The target is a MarR family transcriptional regulator from Sebaldella termitidis: MLFINRNRYVMFAIKSLTLQLKRLLDESAANIEKDMTGIQAGIIAYINISSETGEVFQKDIEEEFNIRRSTATGILNSLEKNDMLKRESVSYDKRLKKLVLTEKSNLFCKKIRETLIADEKKLTENLTAEEIEFFLKIIAKMMKNIMY

The starting binder is an antibody Fv: VH: EVQLQESGPSLVKPSQTLSLTCSVTGDSITRRFVSWIRKFPGNKLEYMGYIVLFVLIFYHPSLKSRISITRDTSKNQHYLQLSSVTTEDTATYYCANANGDYWGEGTLVTVSA VL: DIVLTQSPATLSVTPGDSVSLSCRASQSVGKDLHWYQQKSHESPRLLIKYASERLSGIPSRFSGSGSGTDFTLSINSVETEDFGMYFCQQDKYWPDTFGGGTKLEIK

Folding the sequences together gives this model.
Amino acid sequence: MLFINRNRYVMFAIKSLTLQLKRLLDESAANIEKDMTGIQAGIIAYINISSETGEVFQKDIEEEFNIRRSTATGILNSLEKNDMLKRESVSYDKRLKKLVLTEKSNLFCKKIRETLIADEKKLTENLTAEEIEFFLKIIAKMMKNIMY
Amino acid sequence: EVQLQESGPSLVKPSQTLSLTCSVTGDSITRRFVSWIRKFPGNKLEYMGYIVLFVLIFYHPSLKSRISITRDTSKNQHYLQLSSVTTEDTATYYCANANGDYWGEGTLVTVSA
Amino acid sequence: DIVLTQSPATLSVTPGDSVSLSCRASQSVGKDLHWYQQKSHESPRLLIKYASERLSGIPSRFSGSGSGTDFTLSINSVETEDFGMYFCQQDKYWPDTFGGGTKLEIK
């Protein structure tokens, strides 16, 4: 697809930035917890916050992170093996398993917060608050165009 | 086919939290992308906010300290919470889809002692 | 915030008259300007999107024009069902904003 990059397509610019961000976030997570990836850290953070207002299931991870079921299963199995989360039955449906963070994960969330603030500051260095807000608006419009 | 319906209390006391639910039927776009709008006495409309993703939520700047918009896609429901309400929050509250071509019927919420 | 100023505040007309409603933005919104109708005790109804694109099912007597800061909704030969409030709305910049409205009423 090298010839497509010459046309300055928004989609390939975003993909390139995403790959650089993945590297940055993987390093940030691994510096706190051995072998932790950025996506794993993101999932833990999502569960941490979302559990305050409701129960979180694997389906929610698939939707919020736009990943396939098999990918989500692999990530969640790895996190469970490493004592970062547990699956627990809910009283109203024995077939459903909610995702619950361990104390180890809660400690990780506390440590990673400062690093993520610094990473965001680095990413947005030399951008004005107005540029950031407009960029987020553009991202929302593009998501509305392609998300199902 | 696409339907949105607001539900919640019609009367709330000052300083309490207003909690509303929007129940959505229809396509997956409508189930994921809901906006909250309110209409004050005197016909002024205010776009309160919407959620695209957990990490991408838009709140009106004047409401940012008091508003929470969340969703439960498994239940096809979206939630609005507005804390520390005053009589100035008396309005008809609507939920609408992302394109604005489908609106709920609206629910009047009165804030009074 | 982008301020949308609608004028006139009220239009009193006889059915059959043709009217124009104005919406002026405090800065350019390009073509990201939409028109809604709201009748008494009803929810807002989207008529025109992107300044000039009439939605399916909206009568052809409704038309929109403009770009940047100056926008017009025109109603050719007003019918009795057209009376109510008309709002413009922009979604180029957050927060999305509405104009103050124009009331179309019978003379």

The site centres on a target helix that presents nonpolar F134, L136, A140, M143 and M147 among the lysines K137, K141 and K144, with acidic E63 and E64 nearby. VH loops cover most of the nonpolar face, while VL aspartates pair with K137 and K141. Binder residues always carry VH or VL here, target residues carry neither, and numbering is sequential along each chain. All structures and outcomes are computed predictions, untested by experiment.

## Step 1: VH A98N

VH A98, in CDR-H3, rests against K144. Swapping it for asparagine decreases predicted affinity, and the starting design remains the parent sequence. The variant cannot be placed reliably, but a larger, polar group may fit poorly beside the lysine.

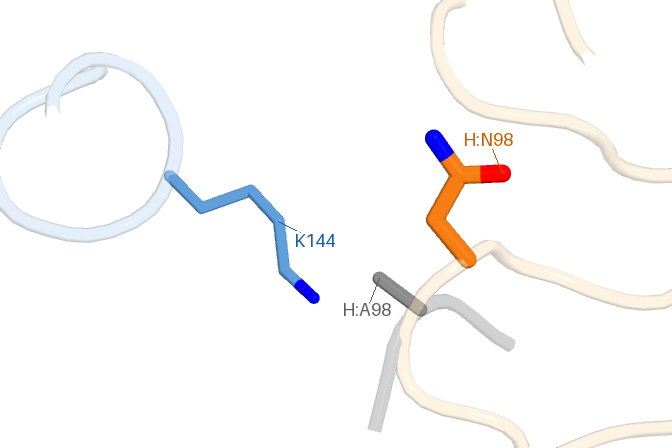
VH A98N beside K144, with the old side chain gray, the new one orange and the target's residue blue. Only one of the repeated predictions is pictured each time, with dashes for its possible hydrogen bonds; some don't hold up in repeat predictions, and the text doesn't count them.

## Step 2: VH V52A, VH L53I, VL D96F

In CDR-H2, VH V52 touches A140 and M143, and VH L53 touches M143 and M147; VL D96 forms a salt bridge with K137. Predicted binding is greatly reduced, and the swaps are dropped. No dependable structure emerges. Lost charge pairing and looser packing could both contribute.

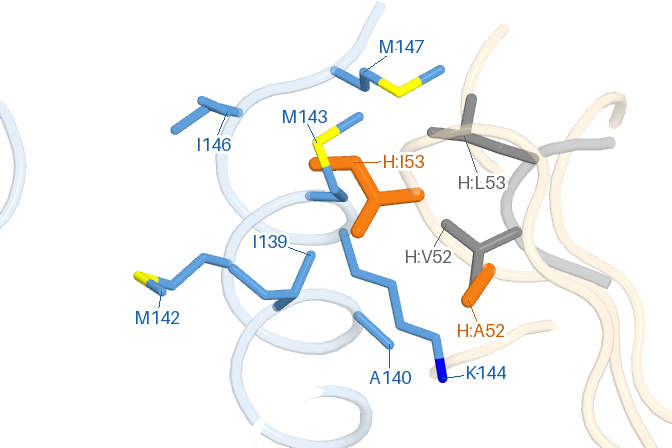
VH L53I and VH V52A, laid onto the parent's pose, near A140, M143 and M147.

## Step 3: VH R32D, VH F33M, VL Y93I

VH R32 grazes E63 and M147, VH F33 lies against K144 and M147, and VL Y93 meets F134. Predicted affinity decreases sharply, so the parent sequence stands. The new contacts are uncertain, though removing two rings and putting an acid near E63 are plausible costs.

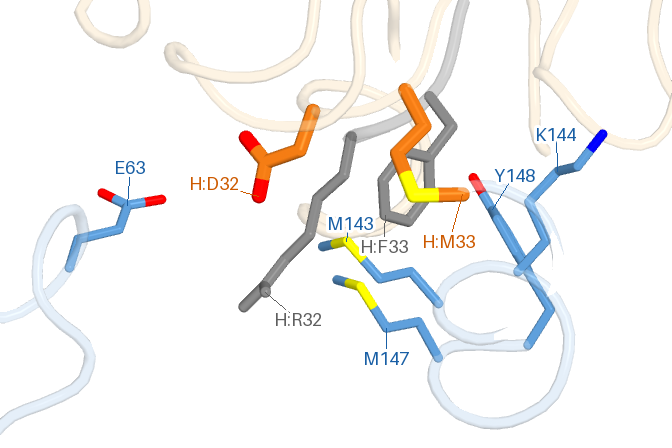
VH F33M and VH R32D with E63, M143, K144, M147 and Y148.

## Step 4: VH V55F

VH V55, in CDR-H2, has no stable contact with the target. With phenylalanine here, predicted binding is improved, and the swap enters the parent sequence. The ring finds no steady partner either. Elsewhere, VH I29 leaves Y148 and VH D72 approaches the like-charged D60, so the contacts do not explain the gain.

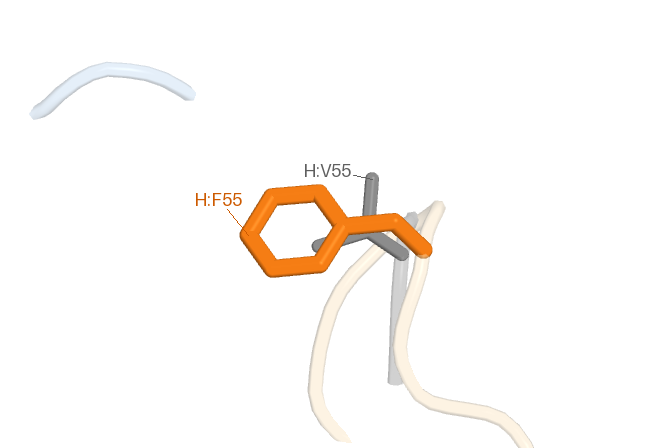
VH V55F, with no target residue near enough to draw.

## Step 5: VH F58Y, VL D32N, VL K92N

VH F58 sits against L136, K137 and A140. VL D32 pairs with K141, and VL K92 brushes F134, K137 and K141. These swaps greatly reduce predicted binding and are discarded. The binding geometry is unresolved; a hydroxyl in a nonpolar contact or a lost salt bridge may be responsible.

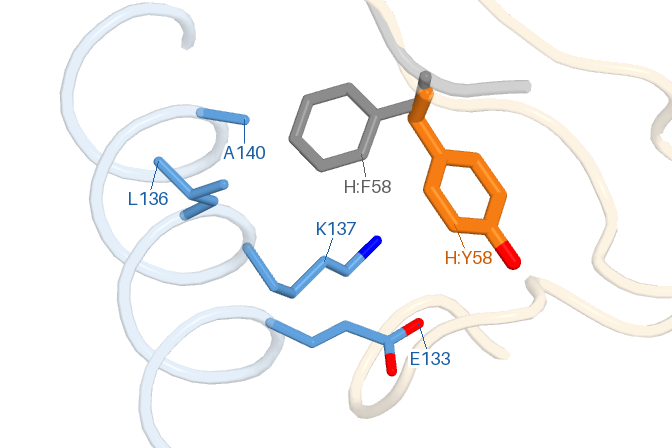
VH F58Y with E133, L136, K137 and A140.

## Step 6: VH N99D

VH N99, in CDR-H3, only skims K144. Predicted binding is essentially unchanged, and asparagine stays. The aspartate makes no lasting contact, although VH I29 regains Y148. An acid that is merely near a lysine apparently adds little.

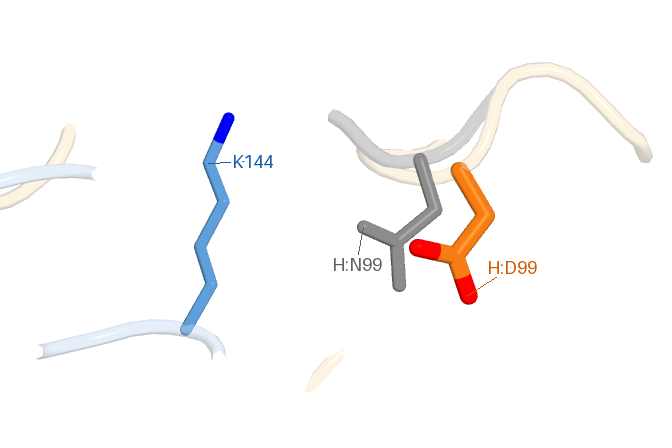
VH N99D near K144.

## Step 7: VH T30I, VH F58Y, VL W94K

VH T30 has no regular partner, VH F58 covers L136, K137 and A140, and VL W94 leans on E133. The result is a large decrease in predicted affinity, and nothing is kept. The modelled complex is too uncertain to interpret. The tyrosine hydroxyl, the loss of tryptophan or an added positive charge near a lysine-rich helix might each hurt.

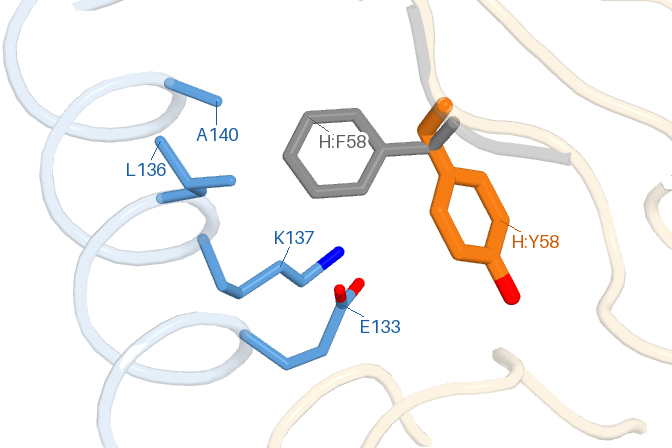
VH F58Y, superimposed on the parent's pose, with E133, L136, K137 and A140.

## Step 8: VL D91P, VL K92E, VL Y93F

In CDR-L3, VL D91 makes a backbone hydrogen bond with K141, VL K92 lightly contacts F134, K137 and K141, and VL Y93 rests on F134. Predicted binding is strongly reduced, leaving the parent sequence in place. No clear arrangement is found. Proline may distort the loop, but its effect cannot be separated from those of its neighbours.

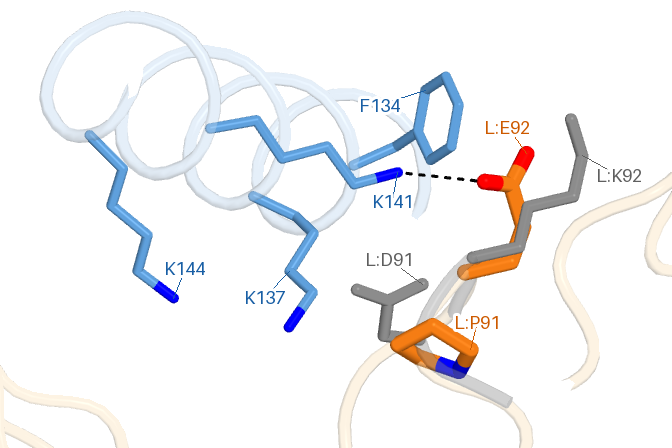
VL K92E and VL D91P with F134, K137, K141 and K144.

## Step 9: VH F33L

In the current parent sequence, VH F33 of CDR-H1 contacts M147. Leucine leaves predicted affinity about the same and is not adopted. It reaches both K144 and M147, while in the framework VH S74 gains K59 and VH T73 loses a hydrogen bond to D60. Suitably shaped nonpolar bulk seems sufficient here, even without a ring.

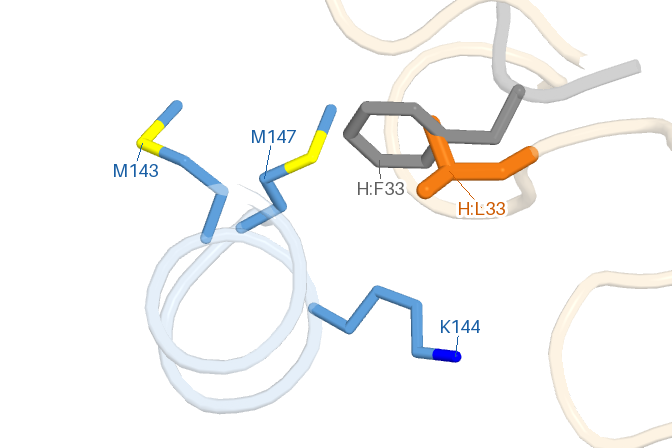
VH F33L with M143, K144 and M147.

## Step 10: VH F33I, VH F58W, VL D32Q

VH F33 touches M147, VH F58 lies over L136, K137 and A140, and VL D32 bridges to K141. Predicted affinity decreases steeply, and the variant is set aside. Its contacts cannot be assigned with confidence. Isoleucine's branching, tryptophan's size and glutamine's lack of charge are all possible causes.

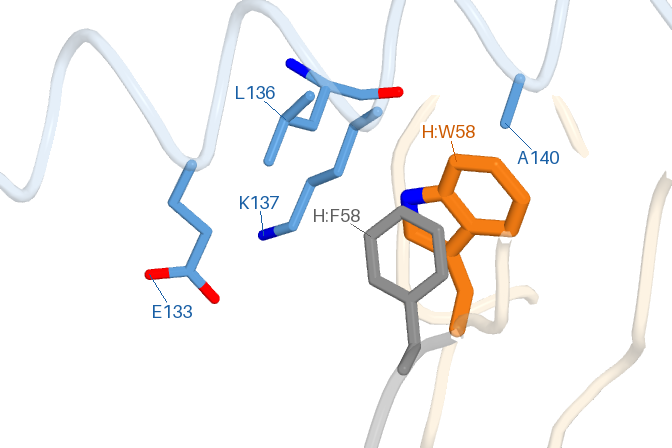
VH F58W with E133, L136, K137 and A140.

## Step 11: VH Y50G

VH Y50, in CDR-H2, hydrogen-bonds to K137. This single swap greatly reduces predicted binding, so tyrosine is retained. The variant's placement is unclear. Glycine removes both the hydroxyl and the ring, probably depriving K137 of a partner and leaving a gap.

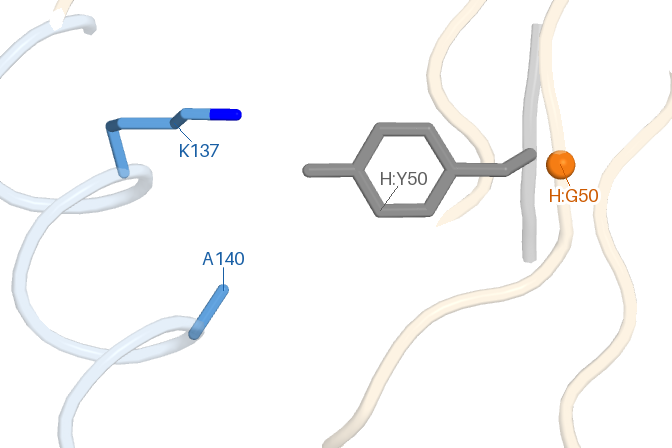
VH Y50G with K137 and A140.

## Step 12: VH F58Y

The VH F58 ring presses on L136, K137 and A140. With tyrosine as the only change, predicted affinity decreases sharply, and phenylalanine stays. There is no trustworthy structure, but the contact may lack room or a partner for the hydroxyl. This swap could suffice to explain steps 5 and 7, although their other swaps are not thereby cleared.

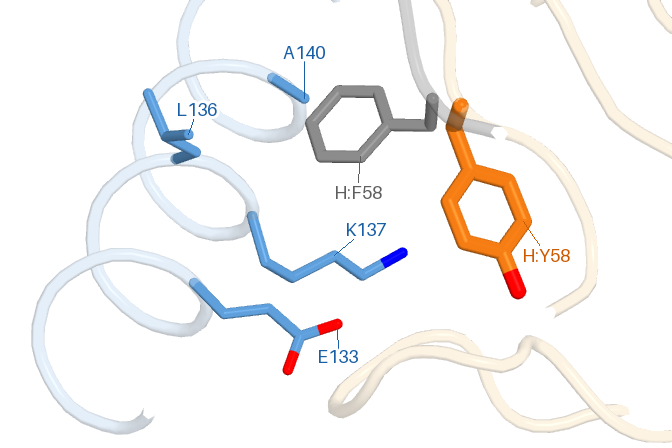
VH F58Y beside E133, L136, K137 and A140.

## Step 13: VH L53T

VH L53 now lies against M143. Predicted affinity increases with threonine, which joins the parent sequence. The new residue only grazes E64 and M143, but VH I29 recovers Y148 and VH F55 meets F65. A smaller side chain may let the surrounding loops settle more closely.

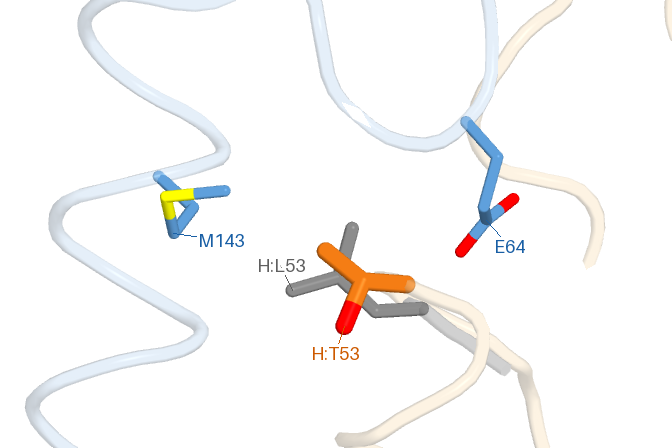
VH L53T with E64 and M143.

## Step 14: VL K92R

VL K92 makes glancing contact with F134, K137 and K141. Predicted binding is effectively unchanged, so lysine remains. Arginine settles against F134, while VH T73 loses contact with E63; the gain and loss may offset each other.

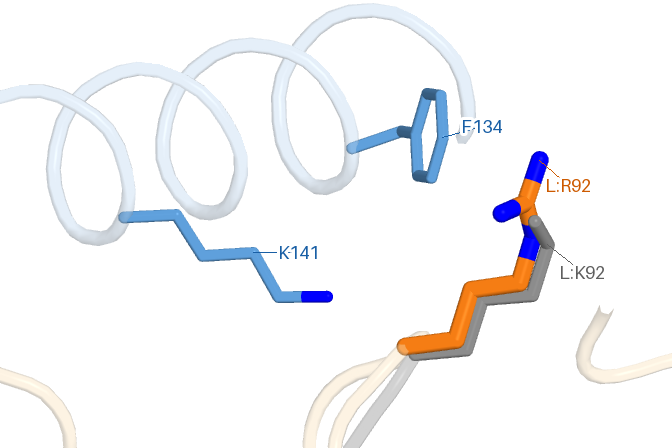
VL K92R with F134 and K141.

## Step 15: VH F54V, VL D91G, VL K92R

VH F54 contacts Y46, I49 and E64, with a backbone hydrogen bond to E64. VL D91 has a backbone hydrogen bond with K141, and VL K92 skims F134, K137 and K141. Predicted binding is improved, and all three swaps are carried forward.

VH V54 keeps Y46, the VL G91 backbone bond goes to K137, and VL R92 rests on F134. VH F55 moves from F65 to A45 and Y46, VH R32 replaces VH T73 against E63, and VH D72 leaves D60. Smaller side chains may permit a better seating with less charge repulsion. VL K92R was neutral alone, which suggests a role for the other swaps, but neither is isolated.

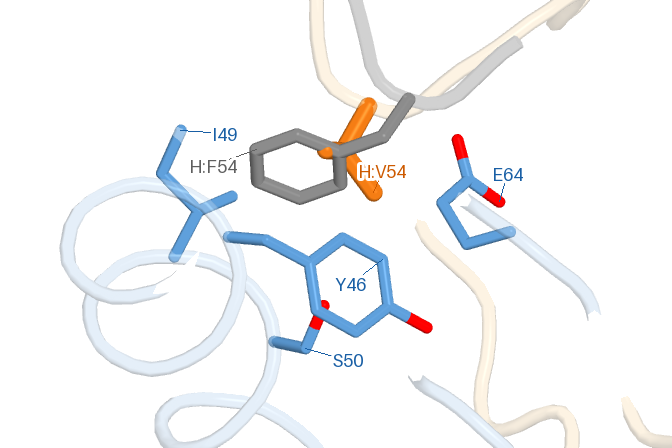
VH F54V with Y46, I49, S50 and E64.

## The resulting design

The best design combines VH L53T, VH F54V, VH V55F, VL D91G and VL K92R, and its predicted binding is greatly improved over the start: VH: EVQLQESGPSLVKPSQTLSLTCSVTGDSITRRFVSWIRKFPGNKLEYMGYIVTVFLIFYHPSLKSRISITRDTSKNQHYLQLSSVTTEDTATYYCANANGDYWGEGTLVTVSA VL: DIVLTQSPATLSVTPGDSVSLSCRASQSVGKDLHWYQQKSHESPRLLIKYASERLSGIPSRFSGSGSGTDFTLSINSVETEDFGMYFCQQGRYWPDTFGGGTKLEIK

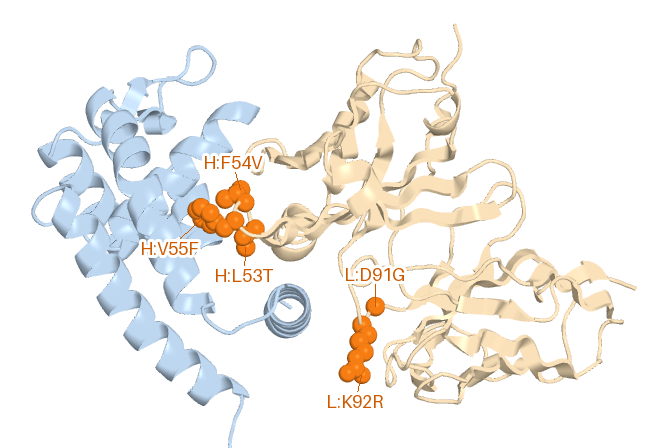
The whole final complex, with the target pale blue, the binder pale orange and side chains that differ from the start as orange spheres.

## What this target wants

The predictions favor nonpolar cover for the helix and polar partners for its lysines. The clearest preferences, from single swaps, are phenylalanine at VH 58 over L136, K137 and A140, tyrosine at VH 50 bonding to K137, and a small alanine at VH 98 against K144. VH 33 accepts phenylalanine or leucine against M147. The salt bridges from VL D32 to K141 and VL D96 to K137 appear worth keeping, as does the packing of VH V52 and VL Y93, though these were changed only in combination.

At the tip of CDR-H2, the predictions favor compact residues at VH 53 and VH 54 beside a phenylalanine at VH 55, which finally lies against A45, Y46 and I49. In CDR-L3, they accommodate glycine at VL 91 and arginine at VL 92. They argue against adding a hydroxyl at VH 58, stripping the side chain from VH 50, placing an amide at VH 98 and, less certainly, neutralizing the acids that pair with the target's lysines.